# Replacements in an antibody Fv against nitrogen regulatory protein P-II

Target, nitrogen regulatory protein P-II (residues unprefixed): MQGYKLIAAIVPKGAAGRVMDAAREAGAEGGTILMARGTGVHEARRFFGITISSERELIVILTEQEKREAILDAVVRAGRLDEPARGIAFVLAVEEVTGIVHREEG

Starting Fv (heavy chain H: and light chain L:, each numbered sequentially): VH: EVKLEESGGGLVQPGGSMKLSCAASGFLSDDLYLDWVRQSPEKGLEWVAEILLSDDSSAIHYAESVKGRFTVSRDDSKSSVYLQMNSLRAEDTGIYYCSGDSYDYWGQGTLVTVSA VL: QVVLTQSPGIMSASPGEKVTITCSASSSVSYMYWFQQKPGTSPKLWIYSTSRLISGVPARFRGSGSGTSYSLTISRMEAEDAATYYCQQANNGLRTFGGGTKLEIK

Folding the sequences together gives this model.
Amino acid sequence: MQGYKLIAAIVPKGAAGRVMDAAREAGAEGGTILMARGTGVHEARRFFGITISSERELIVILTEQEKREAILDAVVRAGRLDEPARGIAFVLAVEEVTGIVHREEG
Amino acid sequence: EVKLEESGGGLVQPGGSMKLSCAASGFLSDDLYLDWVRQSPEKGLEWVAEILLSDDSSAIHYAESVKGRFTVSRDDSKSSVYLQMNSLRAEDTGIYYCSGDSYDYWGQGTLVTVSA
Amino acid sequence: QVVLTQSPGIMSASPGEKVTITCSASSSVSYMYWFQQKPGTSPKLWIYSTSRLISGVPARFRGSGSGTSYSLTISRMEAEDAATYYCQQANNGLRTFGGGTKLEIK
């Protein structure tokens, strides 16, 4: 009945399009890209009134469980997200979803 | 399918310069990162440089052994990435590969020989 | 920079034999990558993020380890597994390779 996952990826500014292209190639039907700014402890670099912001893009992909592994792998590899300071990806279980149109491929 | 082809290698004297090309038949816009990797009998595989091919910018990182001597650049109109090598040393001798975003796509390599 | 030391440099294995190749890092790293290279060809990424197999890599391969000690294991050697294997790490985006292990079939 429920088989949906939410894949979230935080990537450098300007990178989300190509990461999303890799996700589509792996089976993602689409996603949403949001502009974001990182404020973690690894992002703090300045004192005395100068802040260097780490602009980021957040990619959100809703997908069926059967496609999750392939899409996550593609996102992680394309963004090098398993390397330090490149970004992060994670997966959330979806408790309930509406607005999805089930269709047959053909 | 994306195919990568390196070119521009050859014989050069120490202190000389050489420019390598990595041309994609297919599409560079599908790759976020491209790497230069070289290989020699003495040192095996050695990473040389990476370039982030984002739509808004390019970030470039170099191996310490080549920093200040090598420069990476891109030309999207030719679907190409370049490696400009200056102040070449005998230690720079090897086969130079370009490799796509996930290391799934490699060119055949181009031989660079630095010898008097 | 992080120096990777592979052991052994050369080894032979009979068909069906378990093979273990080790990669030791001069300082702690977060992930290890493994490449396979056959004579006359370019390297291929084989294992990424320490333990994840690239699509198409036989299930007899396994990657493991953490910190400064990593390994690639083949549960049952096959003739097609004869190749040189390189480990790689990417600390702060600065990549280094091990010296390689040549694995021969006997």

All structures and binding outcomes here were predicted by computation, and none was measured.

## H:D30S and H:D101G

In CDR-H1, H:D30 sat near the like-charged D21, while H:D101 in CDR-H3 only grazed R77. The double mutant ranked better than the starting design and became the parent. H:S30 lay against A22 and hydrogen-bonded to E25, and H:G101 made a backbone hydrogen bond to R80. Removing a carboxylate beside the acidic D21 and E25 plausibly eased repulsion, though neither replacement was tested alone.

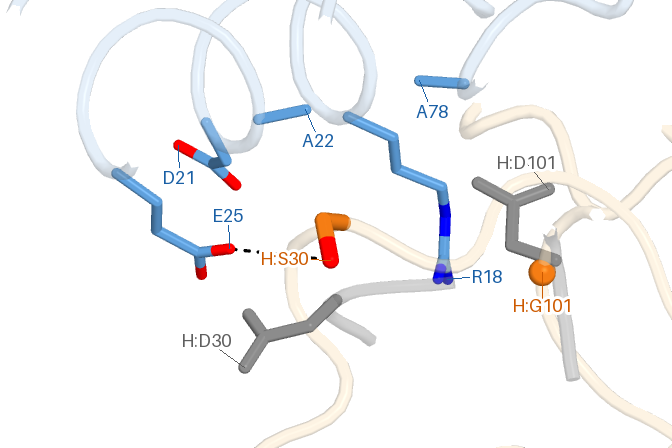
H:D30S and H:D101G with R18, D21, A22, E25 and A78, with old side chains gray, new ones orange and target residues blue. In every panel, a dashed line is a polar contact in that particular model; a bond that most other predictions lack is treated as absent in the text.

## L:R95E

L:R95 in CDR-L3 formed a salt bridge with E83 but lay close to the positive R80 and R86. Reversing its charge was predicted to weaken binding, so the arginine stayed. L:E95 paired with both target arginines, while the E83 bridge and the hydrogen bond from H:Y33 to R86 disappeared. The new pairs may have added little because H:D35 and H:E50 already supplied negative charge there.

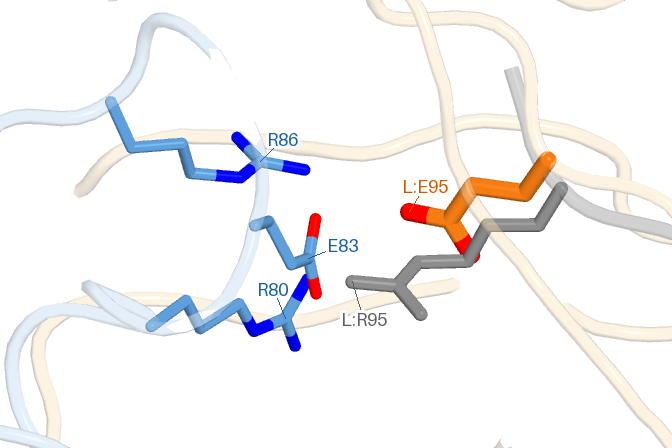
L:R95E with R80, E83 and R86.

## H:G101T

H:G101 met R80 through a backbone hydrogen bond. Threonine was predicted to be neutral and was not kept. It exchanged that bond for packing against A78, and H:Y33 lost its bond to R86. The added packing perhaps offset these losses.

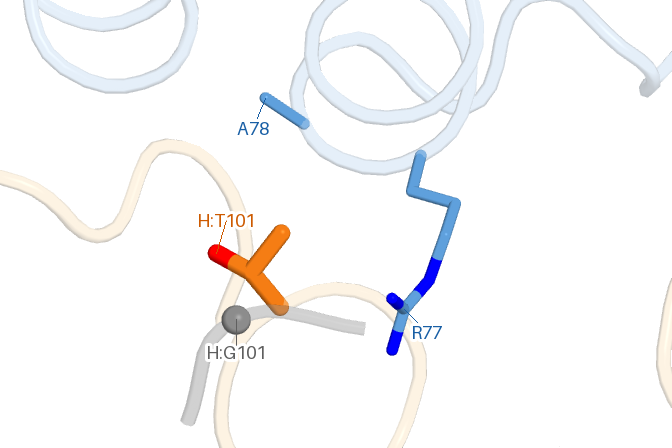
H:G101T beside R77 and A78.

## H:D31I

H:D31 in CDR-H1 made a backbone hydrogen bond to R18. The isoleucine mutant ranked better and became the parent. That bond persisted, while R18 gained a backbone hydrogen bond from H:L28 and packing from H:L53. L:S49 settled against D82, and H:Y33 lost its bond to R86. With no new contact from the isoleucine itself, the benefit may have come indirectly, through the loop's fit around R18.

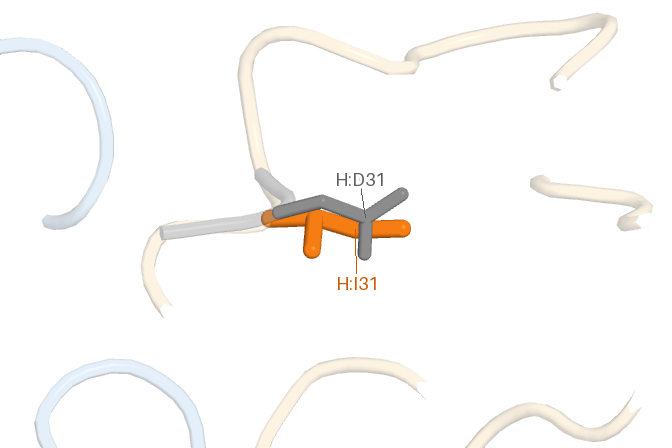
H:D31I, with no target residue near enough to draw.

## H:L53D, H:D55V and H:D104W

In CDR-H2, H:L53 and H:D55 met R18 and G14 respectively, each through packing and a backbone hydrogen bond. H:D104 in CDR-H3 formed a salt bridge with R77. This mutant ranked far worse and was dropped. H:D53 gained a salt bridge to R18 and H:V55 kept the G14 contacts, but H:W104 merely rested against R77. The backbone bonds from H:L28 to R18 and H:G101 to R80 also vanished. The lost polar contacts probably outweighed the gains, but no single replacement could be blamed.

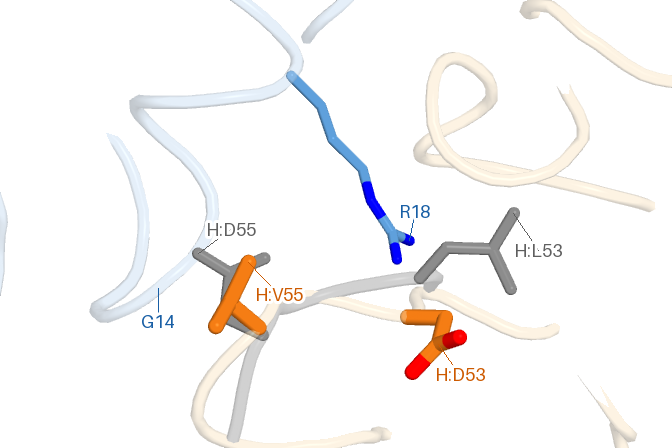
H:D55V and H:L53D with G14 and R18.

## H:S54L, L:A90S and L:G93F

H:S54 in CDR-H2 lay against G14. In CDR-L3, L:A90 scarcely reached E83 and P84, and L:G93 had no consistent contact. Together the replacements were predicted to strengthen binding, and all were carried forward. H:L54 covered G14 and A15, L:S90 hydrogen-bonded to R86, and L:F93 packed against A85 and R86. Larger side chains seemed to fill unused space, although their separate contributions were unresolved.

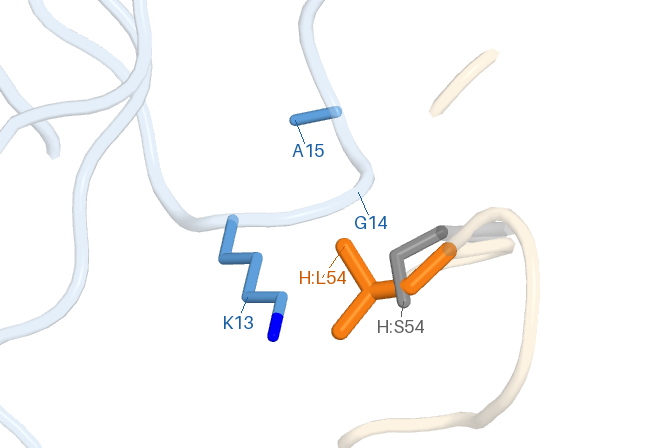
H:S54L beside K13, G14 and A15.

## H:L32G

H:L32 in CDR-H1 nestled against A15 and R18 on a target helix. Glycine was predicted to be strongly deleterious, and the leucine was retained. H:G32 hardly reached R18, H:L28 lost its bond to R18, and H:S29 lost its contacts with D21. The leucine likely both buried nonpolar surface and braced the loop.

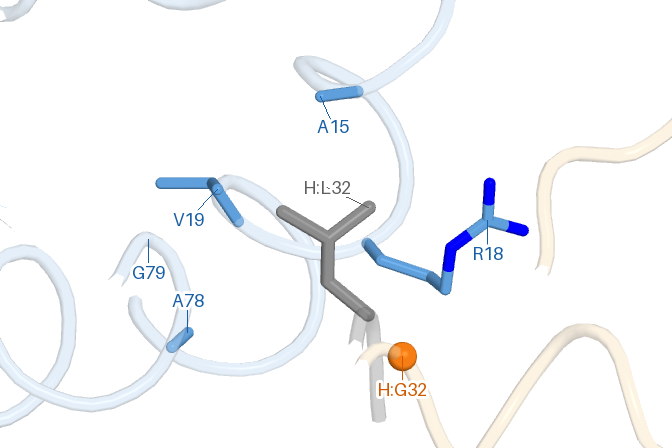
H:L32G with A15, R18, V19, A78 and G79.

## H:L54Q

The parent's H:L54 covered G14 and A15. Glutamine ranked about the same and was not adopted. It kept the G14 contact and hydrogen-bonded to the K13 backbone, while H:L52 gained packing against P12. These contacts apparently compensated for leaving A15.

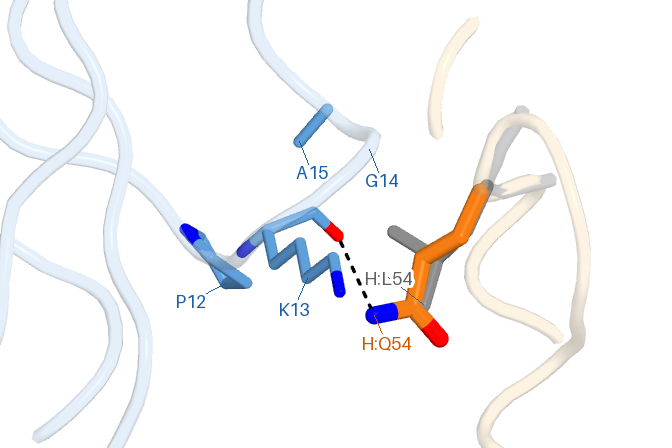
H:L54Q with P12, K13, G14 and A15.

## H:L53Y, H:S102N and L:Y31L

H:L53 had packing and a backbone bond with R18, H:S102 in CDR-H3 touched R77, and L:Y31 in CDR-L1 lay against E83 and P84. Predicted binding hardly changed, so the parent stood. H:Y53 kept only the packing, H:N102 added a backbone bond to R77, and L:L31 contacted D82 and E83. Nearby, L:Y33 switched from D82 to E83. Gains and losses may have cancelled.

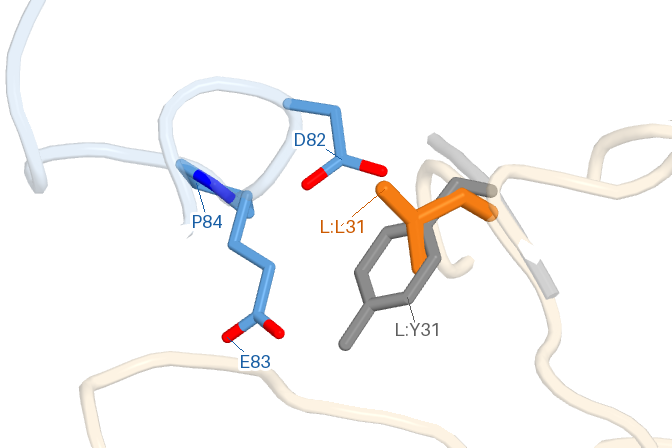
L:Y31L beside D82, E83 and P84.

## H:S30N, H:D35V and H:D55L

H:S30 touched D21 and A22 and bonded to E25, H:D35 in CDR-H1 formed a salt bridge with R80, and H:D55 met G14 near the like-charged E57. The combination was predicted to weaken binding greatly and was discarded. H:L55 preserved the G14 contacts, but H:N30 and H:V35 only brushed the target, and H:L28 and H:S29 lost their bonds to the helix. Losing the R80 bridge and loosening CDR-H1 were both plausible causes.

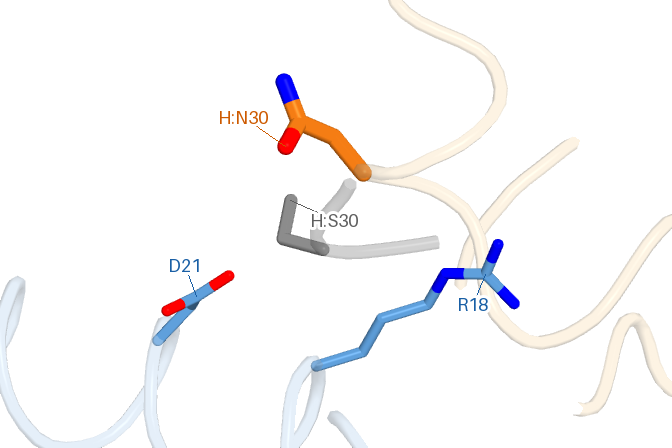
H:S30N with R18 and D21, the old binder overlaid on the new pose.

## H:Y33F and L:S49T

H:Y33 in CDR-H1 packed against G79, R80 and R86, while L:S49 in CDR-L2 touched and hydrogen-bonded to D82. The pair was predicted to be neutral and was not kept. Phenylalanine reproduced the packing and threonine retained the hydrogen bond, suggesting that the tyrosine hydroxyl was dispensable in this parent.

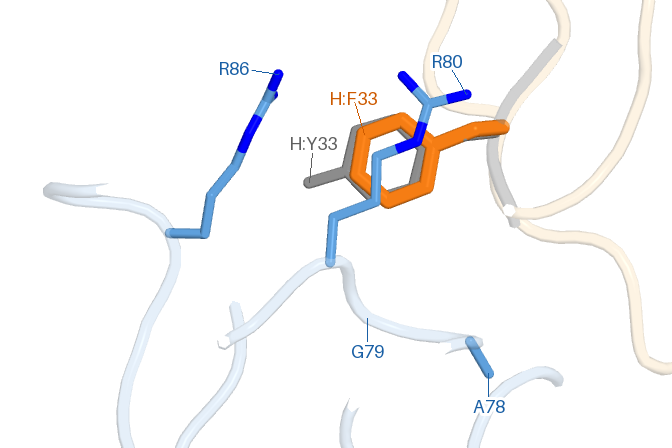
H:Y33F with A78, G79, R80 and R86.

## H:S102A

H:S102 rested against R77. The alanine mutant ranked level with the parent, which stayed. Alanine made the same contact, although L:F93 lost touch with A85. The serine hydroxyl evidently contributed little.

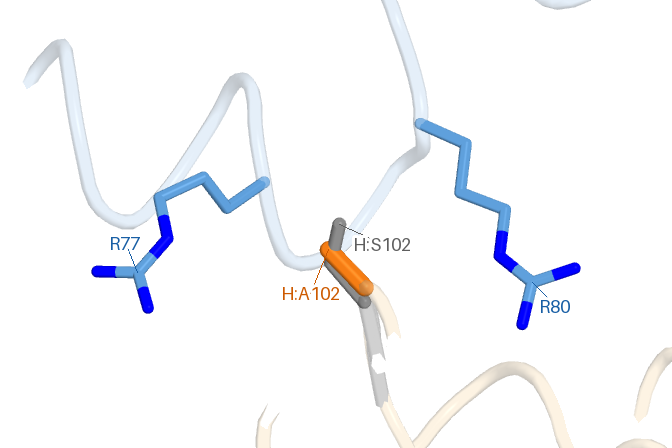
H:S102A beside R77 and R80.

## H:Y33E, H:L53D and L:S49H

In the parent, H:Y33 lay against G79, R80 and R86, H:L53 engaged R18, and L:S49 bonded to D82. The mutant ranked far worse and was set aside. Its complex could not be modelled reliably, so contacts offered no explanation. Possibly the acids could not replace bulky packing groups, even beside arginines.

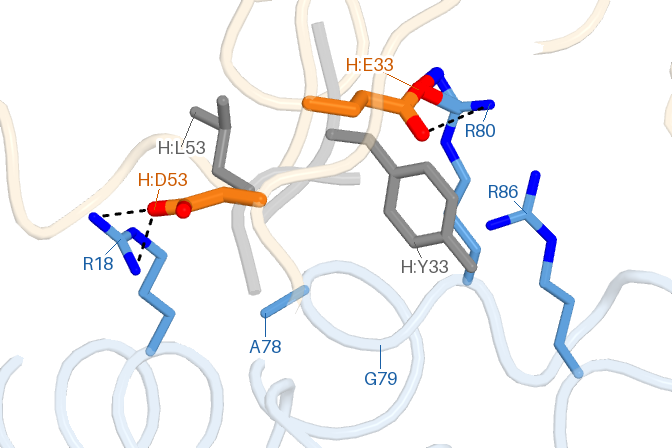
H:Y33E and H:L53D with R18, A78, G79, R80 and R86.

## H:S30Y, H:Y33T and H:D55Y

H:S30 bonded to E25, H:Y33 spanned G79, R80 and R86, and H:D55 contacted G14. These replacements were predicted to be deleterious together and were not carried forward. H:Y30 packed along D21, A22 and E25 without the hydrogen bond, H:T33 reached only R80, and H:Y55 kept the G14 contacts. The missing bond and the reduced packing at H:33 could each have contributed.

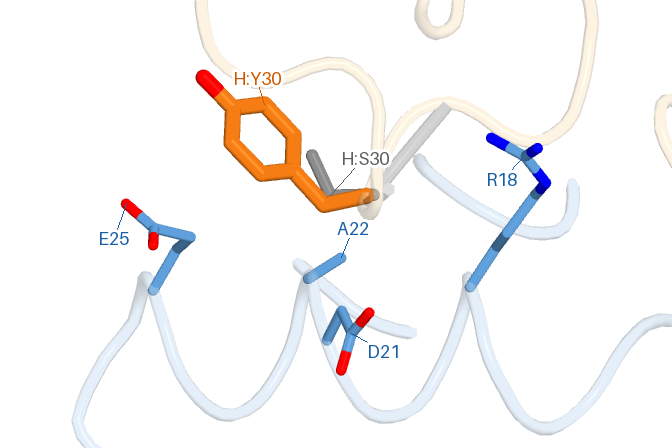
H:S30Y with R18, D21, A22 and E25.

## H:Y103G

H:Y103 in CDR-H3 leaned on R80. Removing its side chain left the ranking essentially unchanged, and the parent was retained. Glycine made no consistent contact, but H:S102 gained hydrogen bonding to the R77 backbone and H:D104 packed against R77, perhaps making up for the ring.

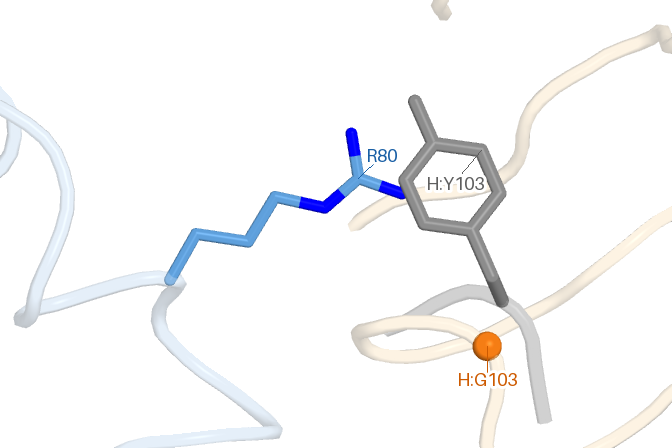
H:Y103G beside R80.

## L:Y31T

L:Y31 lay against E83 and P84. Threonine was predicted to be neutral and was not adopted. It only skimmed D82 and E83, while L:Y33 and L:S90 gained hydrogen bonds to E83. As in the mutant containing L:Y31L, neighbours appeared to compensate.

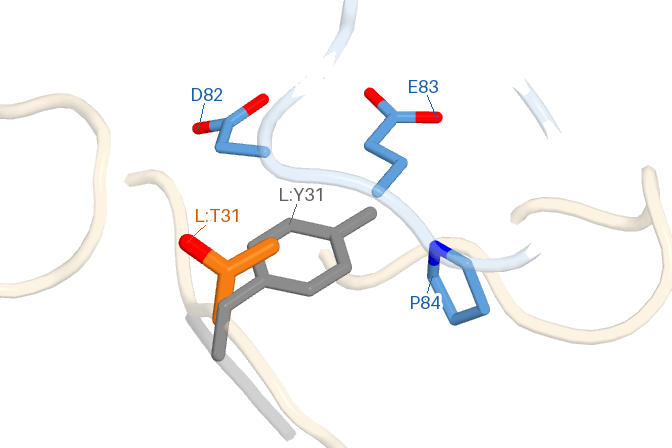
L:Y31T with D82, E83 and P84.

## The best design

The last parent carried H:D30S, H:D31I, H:S54L, H:D101G, L:A90S and L:G93F. It ranked far better than the starting design, and its interface was predicted with confidence.

Final sequence: VH: EVKLEESGGGLVQPGGSMKLSCAASGFLSSILYLDWVRQSPEKGLEWVAEILLLDDSSAIHYAESVKGRFTVSRDDSKSSVYLQMNSLRAEDTGIYYCSGGSYDYWGQGTLVTVSA VL: QVVLTQSPGIMSASPGEKVTITCSASSSVSYMYWFQQKPGTSPKLWIYSTSRLISGVPARFRGSGSGTSYSLTISRMEAEDAATYYCQQSNNFLRTFGGGTKLEIK

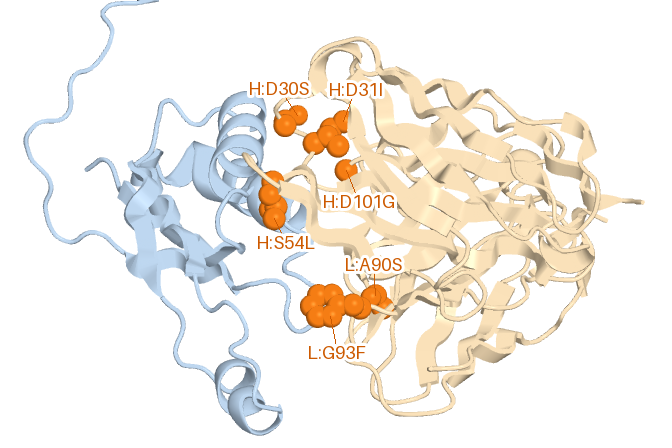
The final complex, with the target pale blue, the binder pale orange and side chains that differ from the start as orange spheres.

## What the target wants from a binder

Along the helix from A15 to E25, the predictions favored a closely seated CDR-H1. The clearest evidence supported leucine over glycine at H:32 and isoleucine over aspartate at H:31, with backbone hydrogen bonds gathered around R18. A small, uncharged hydrogen-bonding residue at H:30 appeared to suit the acidic D21 and E25.

From R77 to R86, the favored designs combined paired charges with packing: H:D104 with R77, H:D35 with R80, H:E50 with R80 and R86, L:R95 with E83, and an aromatic ring at H:33. Of these positions, only L:95 was tested alone. Serine at L:90, phenylalanine at L:93 and, beside G14, leucine at H:54 were favored as a group. H:54, H:101, H:102, H:103 and L:31 each tolerated a single replacement without predicted gain.

The predictions disfavored stripping the H:32 side chain or reversing the L:95 charge. Combinations that removed the H:D35 or H:D104 salt bridge, lost the H:33 ring or put aspartate at H:53 also ranked worse. A new salt bridge to a target arginine was not enough to improve predicted binding when established contacts were lost along with it.